A lone tryptophan sits among the strands of this site on trigger factor from Rhodobacterales, in the company of other aromatic, aliphatic and charged side chains. The binder facing it is a 116-residue nanobody.

Target sequence: MRVLTDFEGAWQFEREITHADGTVARARGMAQFTPDNDGLAYRETGEIDVNGQVLTFERAYQWQADLSVHFDDGRYFHAVPPNGGQATHFCDPDTYVVTYDFVGWPTWIAKWAVSGPKKDYVMQTRYSPVSA

Starting nanobody: EVQLVESGGGQVETGGSLRLSCQASGSTGGLYLTAWFRQRPGKEREFVATISRLGSTTTYGSSVKGRFTISRDNAKSTVYLQMNSLKPEDTAVYYCYALDHPFSSWGQGTQVTVSS

Modelled complex:
């Protein structure tokens, strides 16, 4: 069972994005969870390989003590199940399903999939603690 | 799901200018990374330009540097590609790519044709 403080600190990640047309994009980088008010500010920086071109990016979320995840403008996004498993974010007409896998903790996986007539959009991110 | 729609393509003579737009709909997080790629006839997609979320960092492919300018208007969720001093070798389908929550997306493309 995960609690918010389990995530605090630095993580390295590897990410694979499979698009509907069969193309695959890969990213890697670093994510940081730092204390911010009553929760943790999530910030990631990384590189993504898009058709052979390396591009750099930065993304942010806010994680709260109840394991709810919000965009940086405060809007609710989804909640992380403390024991892992699925959470659903409805975006009419599609349903986005995120699956959290904590079995190999402190290595953990977040997988996003679109649930609808086409199920070809998948993003998987594997997080590992920063190694020495 | 974010959808990206390119516009502004068309036919123009050598030395002319065009401005492409990429507008996002269904965006949840505001396009954390946006890039233009192009595919010339018989070639693989090649990088054209990229812009960071805040617009502070831009990078260009060597064949377009000095002639093309990427910019963004975050209030409209739109990224632009100003193409000046166009050459016949710029003839291609131009694609927008963006990173947004939770996924990234490609646009469907807009044709640019530069006649000699």
């Amino acid at each position: 069972m995960r609690v918010l403080t389990d995530f605090e600190g630095a993580w390295q990640f590897e990410r694979e994005i499979t698009h509907a047309d069969g193309t695959v994009a890969r990213a890697r980088g670093m994510a940081q969870f730092t204390p911010d008010n009553d929760g943790l500010a999530y910030r990631e920086t990384g590189e993504i390989d898009v058709n052979g071109q390396v591009l750099t990016f930065e993304r942010a979320y806010q994680w709260q003590a109840d394991l709810s995840v919000h965009f940086d403008d405060g809007r609710y996004f989804h909640a992380v199940p403390p024991n892992g498993g699925q959470a659903t974010h409805f975006c009419d007409p599609d349903t986005y399903v995120v699956t959290y896998d904590f079995v190999g903790w402190p290595t953990w996986i977040a997988k996003w999939a679109v649930s609808g007539p086409k199920k070809d959009y998948v993003m998987q991110t594997r997080y590992s603690p920063v190694s020495a | 799901e974010v959808q990206l729609v390119e516009s502004g393509g068309g036919q123009v003579e050598t030395g002319g200018s065009l401005r492409l737009s990429c507008q996002a709909s269904g965006s949840t997080g505001g396009l954390y990374l946006t890039a233009w790629f192009r595919q010339r006839p018989g070639k693989e997609r090649e990088f054209v330009a990229t812009i960071s979320r805040l617009g502070s960092t831009t990078t260009y492919g060597s064949s377009v540097k000095g002639r093309f300018t990427i910019s963004r208007d975050n209030a409209k969720s739109t990224v632009y590609l100003q193409m000046n001093s166009l050459k016949p070798e710029d003839t291609a389908v131009y694609y927008c790519y963006a990173l947004d929550h939770p996924f990234s997306s490609w646009g469907q493309g807009t044709q640019v044709t530069v006649s000699s």

Every structure and outcome here is a computed prediction, with no experiment behind it. Each variant is made from the best design so far, called the parent, and compared with it. Residues are numbered sequentially along each chain, not by an antibody scheme.

Does Arg53Leu with Leu99Asp make binding tighter, looser or the same?

Result: Much looser, by prediction. In CDR2, position 53 loses its salt bridge to the target's Asp72. In CDR3, position 99 trades packing against target Phe57 and Arg59 for a salt bridge to that arginine. Either substitution could be responsible, and the starting design remains the parent.

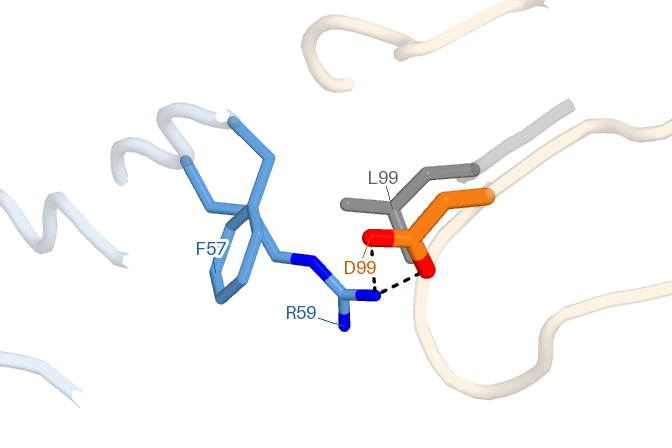
Leu99Asp beside target Phe57 and Arg59, with the old side chain gray, the new one orange and target residues blue. In every panel, a dashed line is a polar contact in that particular model; the text goes by what most predictions agree on, which may be fewer bonds.

Is binding preserved in the variant combining Leu99Asp and Pro102Arg?

Result: No, predicted binding is greatly reduced. The parent's Pro102 rests against target Trp112, while the variant cannot be placed reliably. Two charges replacing nonpolar contacts are a plausible cause, though their effects cannot be separated.

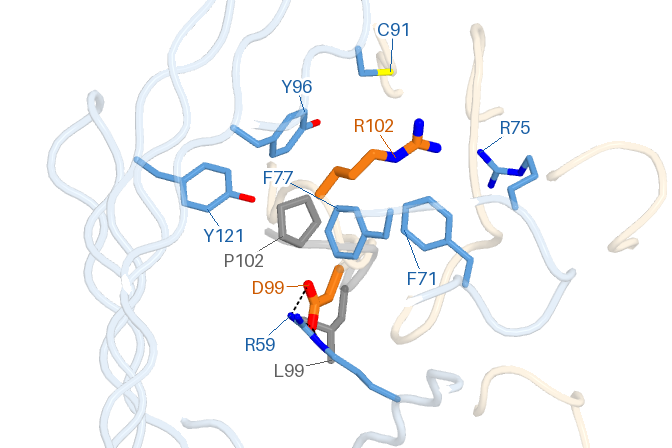
Pro102Arg and Leu99Asp, with target residues including Arg59, Phe77 and Tyr96.

Does Tyr97Glu disrupt association with the target?

Result: Yes, modelled association is severely disrupted. The binder's Tyr97 normally lies against target Val50, and with glutamate no dependable pose emerges. A carboxylate is probably a poor replacement for a ring beside this greasy side chain.

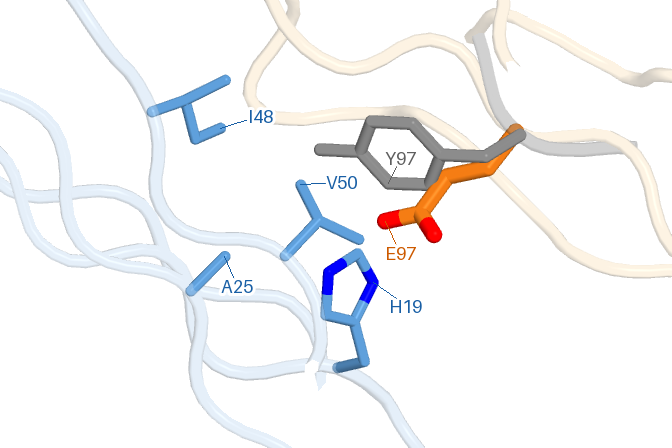
Tyr97Glu laid onto the parent's pose, near target Ile48 and Val50.

What is the verdict on Leu33Phe: tighter, looser or the same?

Result: Looser, in the prediction. This CDR1 position keeps its contacts with target Leu55 and Phe57 and adds Ile48, but the binder's Phe37 loses touch with target Gln53 and Leu55. The larger ring seems to gain its contact at a neighbor's expense.

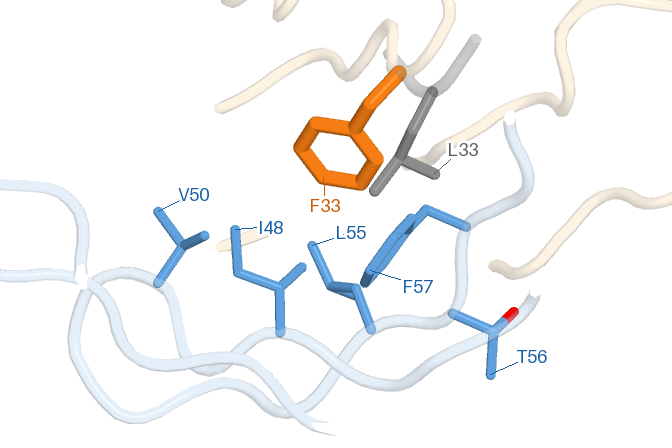
Leu33Phe among target Ile48, Leu55 and Phe57.

Does binding survive Tyr97Phe?

Result: Yes, predicted binding is essentially preserved. Phenylalanine meets target Val50 just as tyrosine does, which suggests that the ring matters and the hydroxyl is dispensable. With no clear gain, the parent keeps tyrosine.

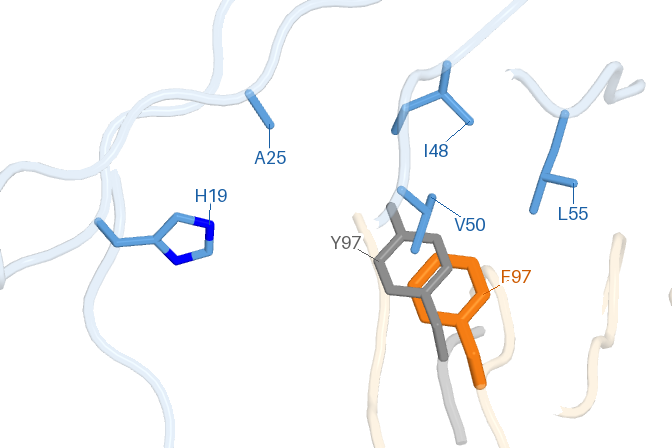
Tyr97Phe with target Ile48, Val50 and Leu55.

Does Tyr32Ser interfere with association?

Result: No, computed association is strongly promoted, and this variant becomes the parent. Tyr32 in CDR1 leans on target Arg59, whereas serine hydrogen-bonds to the backbone of target Glu58. The whole pose shifts: the binder's Arg53 switches its salt bridge from Asp72 to Glu58, and its Leu99 reaches target Ile48. A small polar side chain may let the nanobody settle better against this strand.

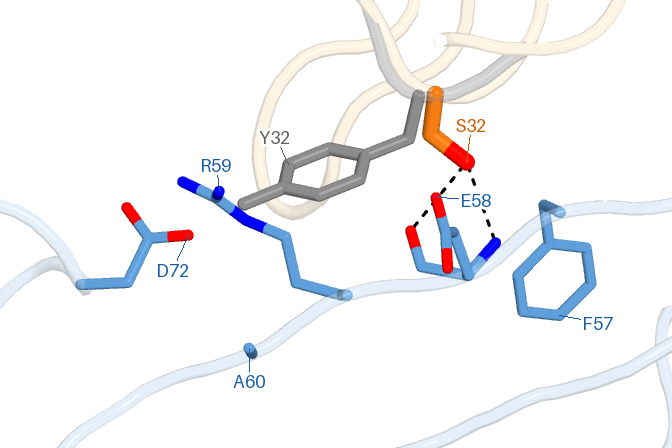
Tyr32Ser alongside target Phe57, Glu58 and Arg59.

Is binding tighter, looser or unchanged with His101Phe?

Result: Predicted to be looser. In CDR3, His101 both packs against and hydrogen-bonds to target Tyr61 and Trp112. Phenylalanine keeps the backbone hydrogen bonds to target Arg59 and Tyr61 and touches Arg15 and Met123, but its ring cannot supply histidine's polar bonds. That loss probably contributes.

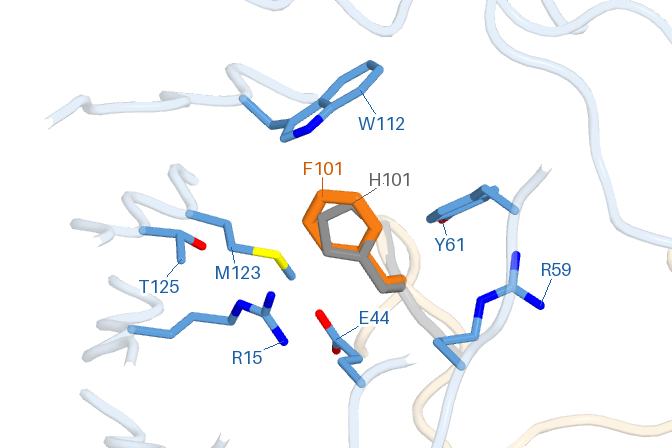
His101Phe amid target Arg15, Tyr61, Trp112 and Met123.

Is binding preserved with Phe103Asp?

Result: No, it falls sharply in the model. The binder's Phe103 lies along target Lys119. Aspartate forms a salt bridge with that lysine and also touches Tyr121, but the binder's Val2 loses its backbone hydrogen bond to Lys119. The new charge pair may not repay the cost of removing a ring and stripping water from a carboxylate.

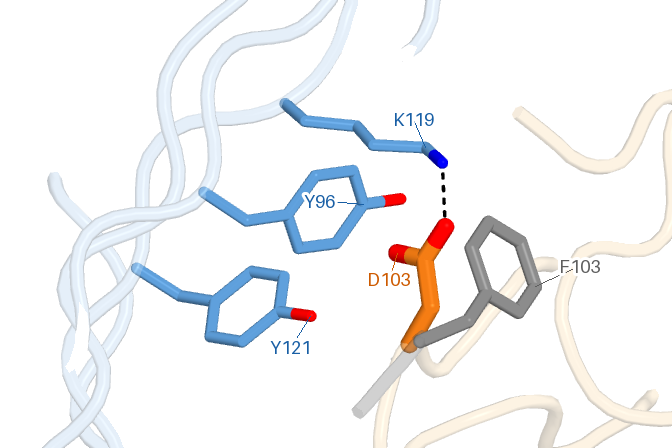
Phe103Asp with target Tyr96, Lys119 and Tyr121.

Does Gly30Phe disrupt the complex?

Result: Yes, the predicted disruption is large. Neither residue makes lasting contact with the target, so direct contacts offer no explanation. Glycine may allow a CDR1 backbone shape that phenylalanine resists.

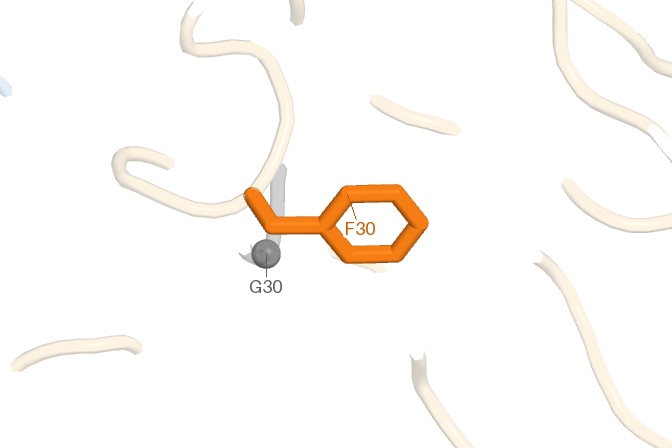
Gly30Phe, with no target residue near enough to draw.

Tighter, looser or the same with Leu99Tyr?

Result: About the same, as computed. Tyrosine retains leucine's packing against target Ile48 and Phe57, adds Ile17 and hydrogen-bonds to Arg15. Losses elsewhere, including the bond from binder His101 to target Trp112, may offset these gains. Leucine stays.

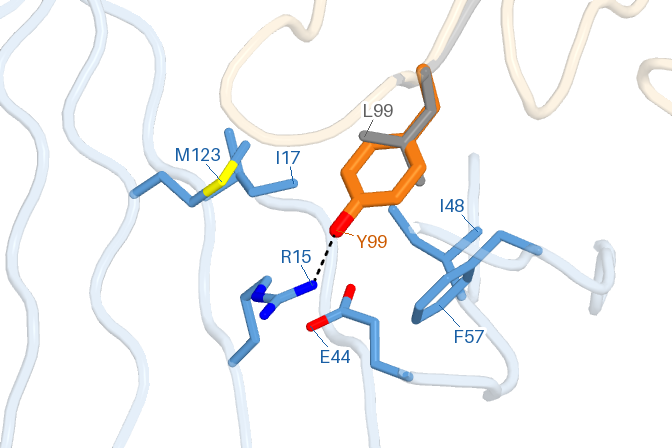
Leu99Tyr among target Arg15, Ile17, Ile48 and Phe57.

Does binding hold up under Ala35Lys plus Ser104Gly?

Result: No, it is expected to be far weaker. In the parent, Ala35 only grazes target Leu55, while Ser104 hydrogen-bonds to target His19 and sits against Ile17 and Tyr121. The variant has no trustworthy pose. A long, charged lysine may fit badly, or glycine may slacken CDR3, or both.

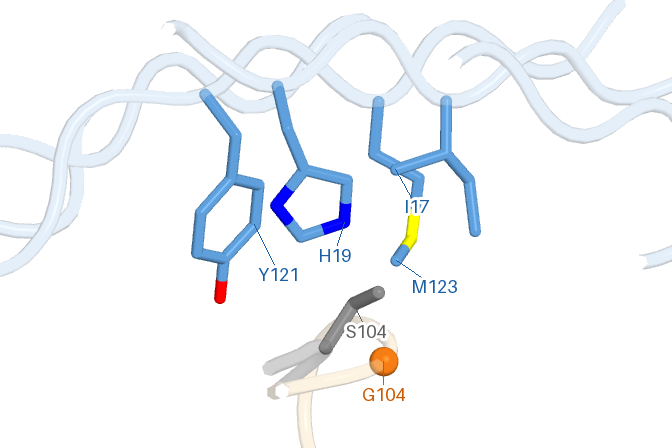
Ser104Gly laid onto the parent's pose, near target Ile17, His19 and Tyr121.

Does Leu99Ile disturb association?

Result: Yes, modelled association is weakened. Isoleucine keeps contact with target Ile48 but loses Phe57, and the binder's His101 gives up packing and a hydrogen bond with target Tyr61. These side chains are isomers, so shape appears to matter here as well as greasiness.

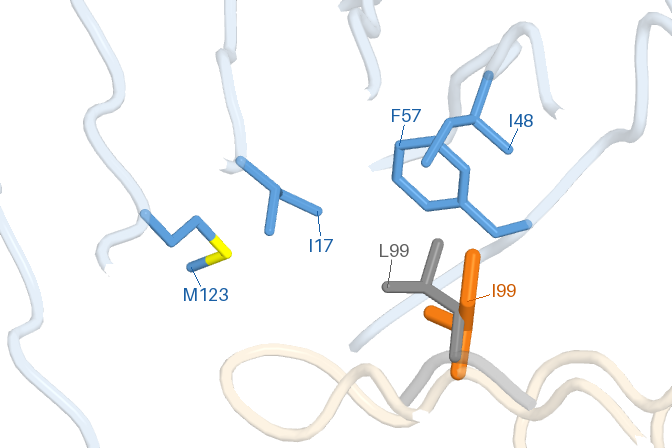
Leu99Ile beside target Ile48 and Phe57.

What is the verdict on Tyr97Gly together with Pro102Gly?

Result: Far looser binding is predicted. The binder gives up the ring covering target Val50 and the proline nestled against target Phe77, Tyr96 and Trp112, and no convincing pose remains. Lost packing and a floppier CDR3 could both contribute.

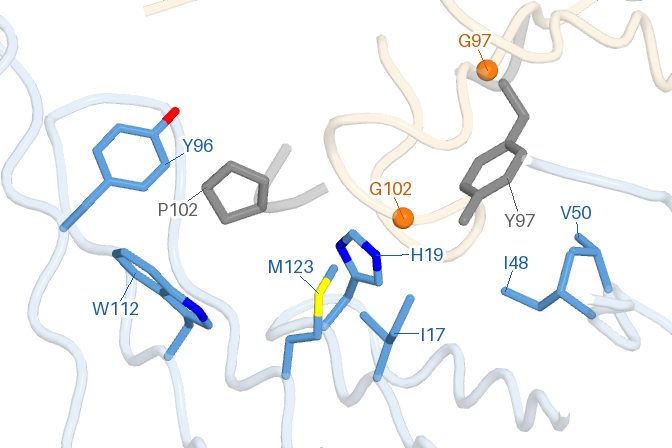
Pro102Gly and Tyr97Gly laid onto the parent's pose, with target Val50, Tyr96 and Trp112.

Is binding preserved when Leu33Phe accompanies Ser104Tyr?

Result: No, predicted binding is reduced. Position 33 moves from target Leu55 to Thr56 and Phe57. Position 104 exchanges its hydrogen bond to target His19 for one to Arg15 and reaches Ile48 and Met123. Leu33Phe alone hurts the earlier parent, so the tyrosine's own effect is uncertain.

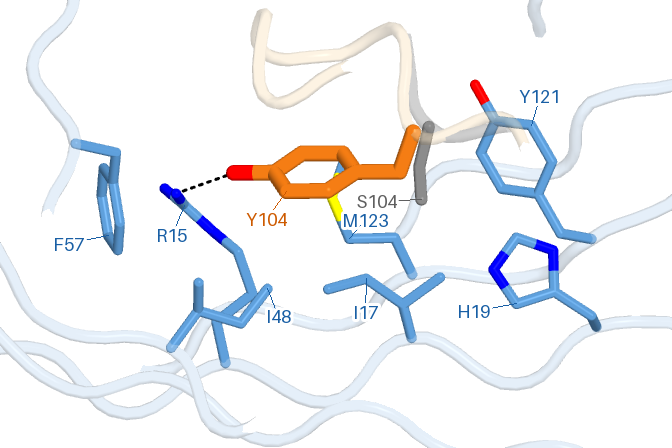
Ser104Tyr among target Arg15, Ile17, His19 and Met123.

Does Thr28Asp with Ser104Thr disrupt association?

Result: No, association improves in the model, and both substitutions enter the parent. Where Thr28 only brushes target Arg75, aspartate forms a salt bridge. Thr104 keeps the backbone hydrogen bond to target Tyr121 and gains packing against Met123, while letting go of His19 and Ile17. The charge pair, the extra methyl group or both may help.

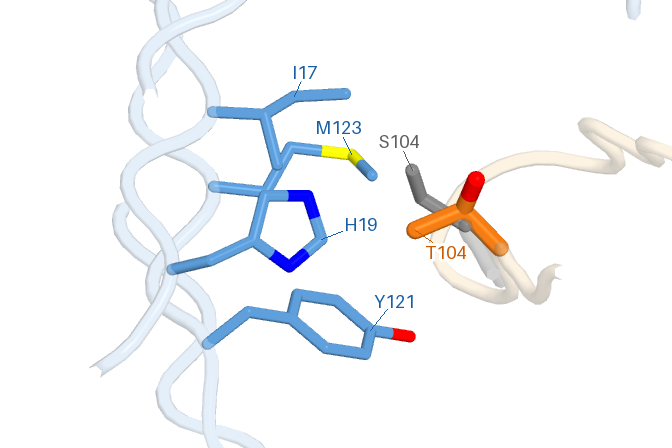
Ser104Thr with target Ile17, His19, Tyr121 and Met123.

Does Ser27Trp leave binding tighter, looser or the same?

Result: Tighter by prediction, making this the new parent. Serine scarcely reaches target Arg75, and tryptophan has no steady target partner, so any benefit looks indirect. The binder's Asp28 moves its salt bridge from Arg75 to Arg59, and its Glu1 gains one with target Lys119. CDR1 and the nearby N-terminus may be resettling.

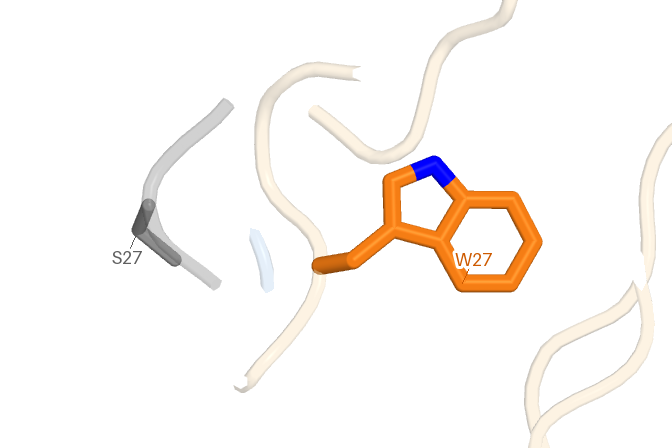
Ser27Trp with the old binder laid onto the new pose and no target residue close enough to draw.

Is binding maintained with Arg53Ser?

Result: No, computed binding is reduced. In this parent, Arg53 forms a salt bridge with target Glu58. Serine still hydrogen-bonds to that glutamate but cannot complement its charge, and the salt bridges from binder Glu1 and Asp28 also disappear. These lost charge pairs probably explain the decline.

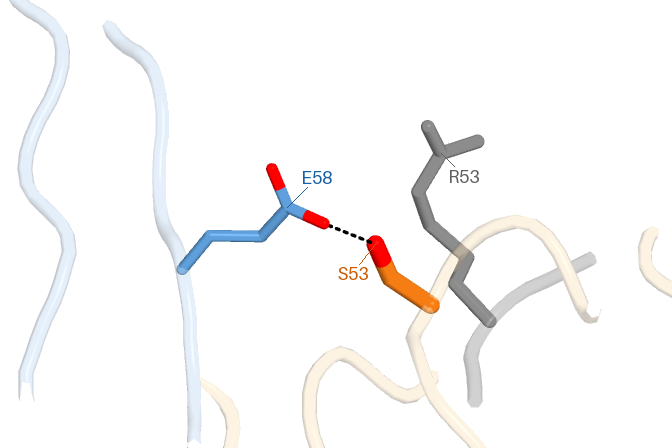
Arg53Ser beside target Glu58.

Does Pro102Phe with Thr104Ser disrupt association?

Result: Yes, severely, according to the prediction. Phe102 keeps proline's contacts with target Phe77 and Trp112 and adds Tyr96, Val114, Tyr121 and Met123, yet position 104 loses its hold on the target. Earlier parents accommodate Ser104, which casts suspicion on losing the rigid proline, although this pair cannot prove it.

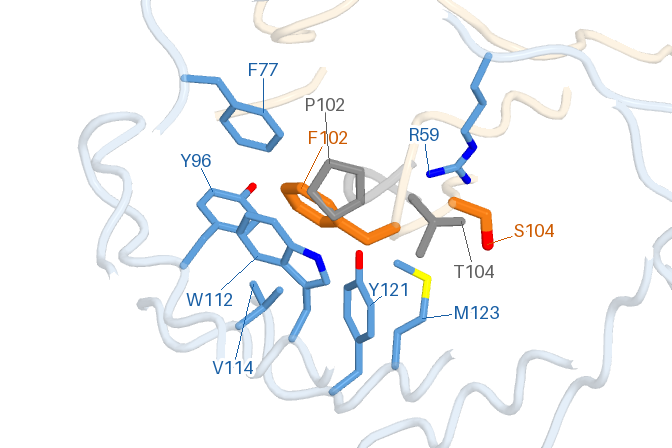
Pro102Phe and Thr104Ser, with target Phe77, Trp112, Tyr121 and Met123.

The best design overall carries Ser27Trp, Thr28Asp, Tyr32Ser and Ser104Thr. Its interface is modelled with confidence, and it is predicted to bind far better than the starting nanobody.

Final sequence: EVQLVESGGGQVETGGSLRLSCQASGWDGGLSLTAWFRQRPGKEREFVATISRLGSTTTYGSSVKGRFTISRDNAKSTVYLQMNSLKPEDTAVYYCYALDHPFTSWGQGTQVTVSS

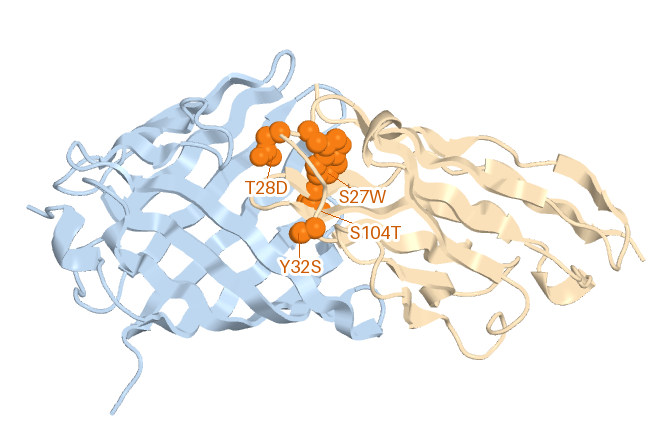
The final complex, with the target pale blue, the binder pale orange and side chains that differ from the start as orange spheres.

So what does this target want? The predictions favor a CDR3 that fits its nonpolar surface while making specific hydrogen bonds. That means an aromatic ring at binder position 97 over target Val50, leucine or tyrosine at 99 reaching both Ile48 and Phe57, and histidine at 101 bonding to Tyr61. Binder Phe103 ends up among target Phe71, Phe77, His89 and Tyr96. On either side of it, Pro102 meets target Trp112 and Thr104 meets Tyr121, though neither position is tested alone.

Outside CDR3, the predictions favor a small serine at 32 against the backbone of target Glu58, arginine at 53 for that residue's charge, leucine at 33 and glycine at 30. Tryptophan at 27 seems to help indirectly, and aspartate at 28 plausibly suits the target's nearby arginines. The binder's framework residues Phe37, Phe47 and Trp106, never varied, cover the patch around target Val50 and Leu55.

The predictions disfavor charges in place of CDR3's nonpolar side chains, even when a salt bridge forms, and variants that bring glycine into that loop also fare poorly. They argue as well against adding bulk just to touch more of the target, since the variants with phenylalanine at 33 or 102 make new contacts and still lose ground.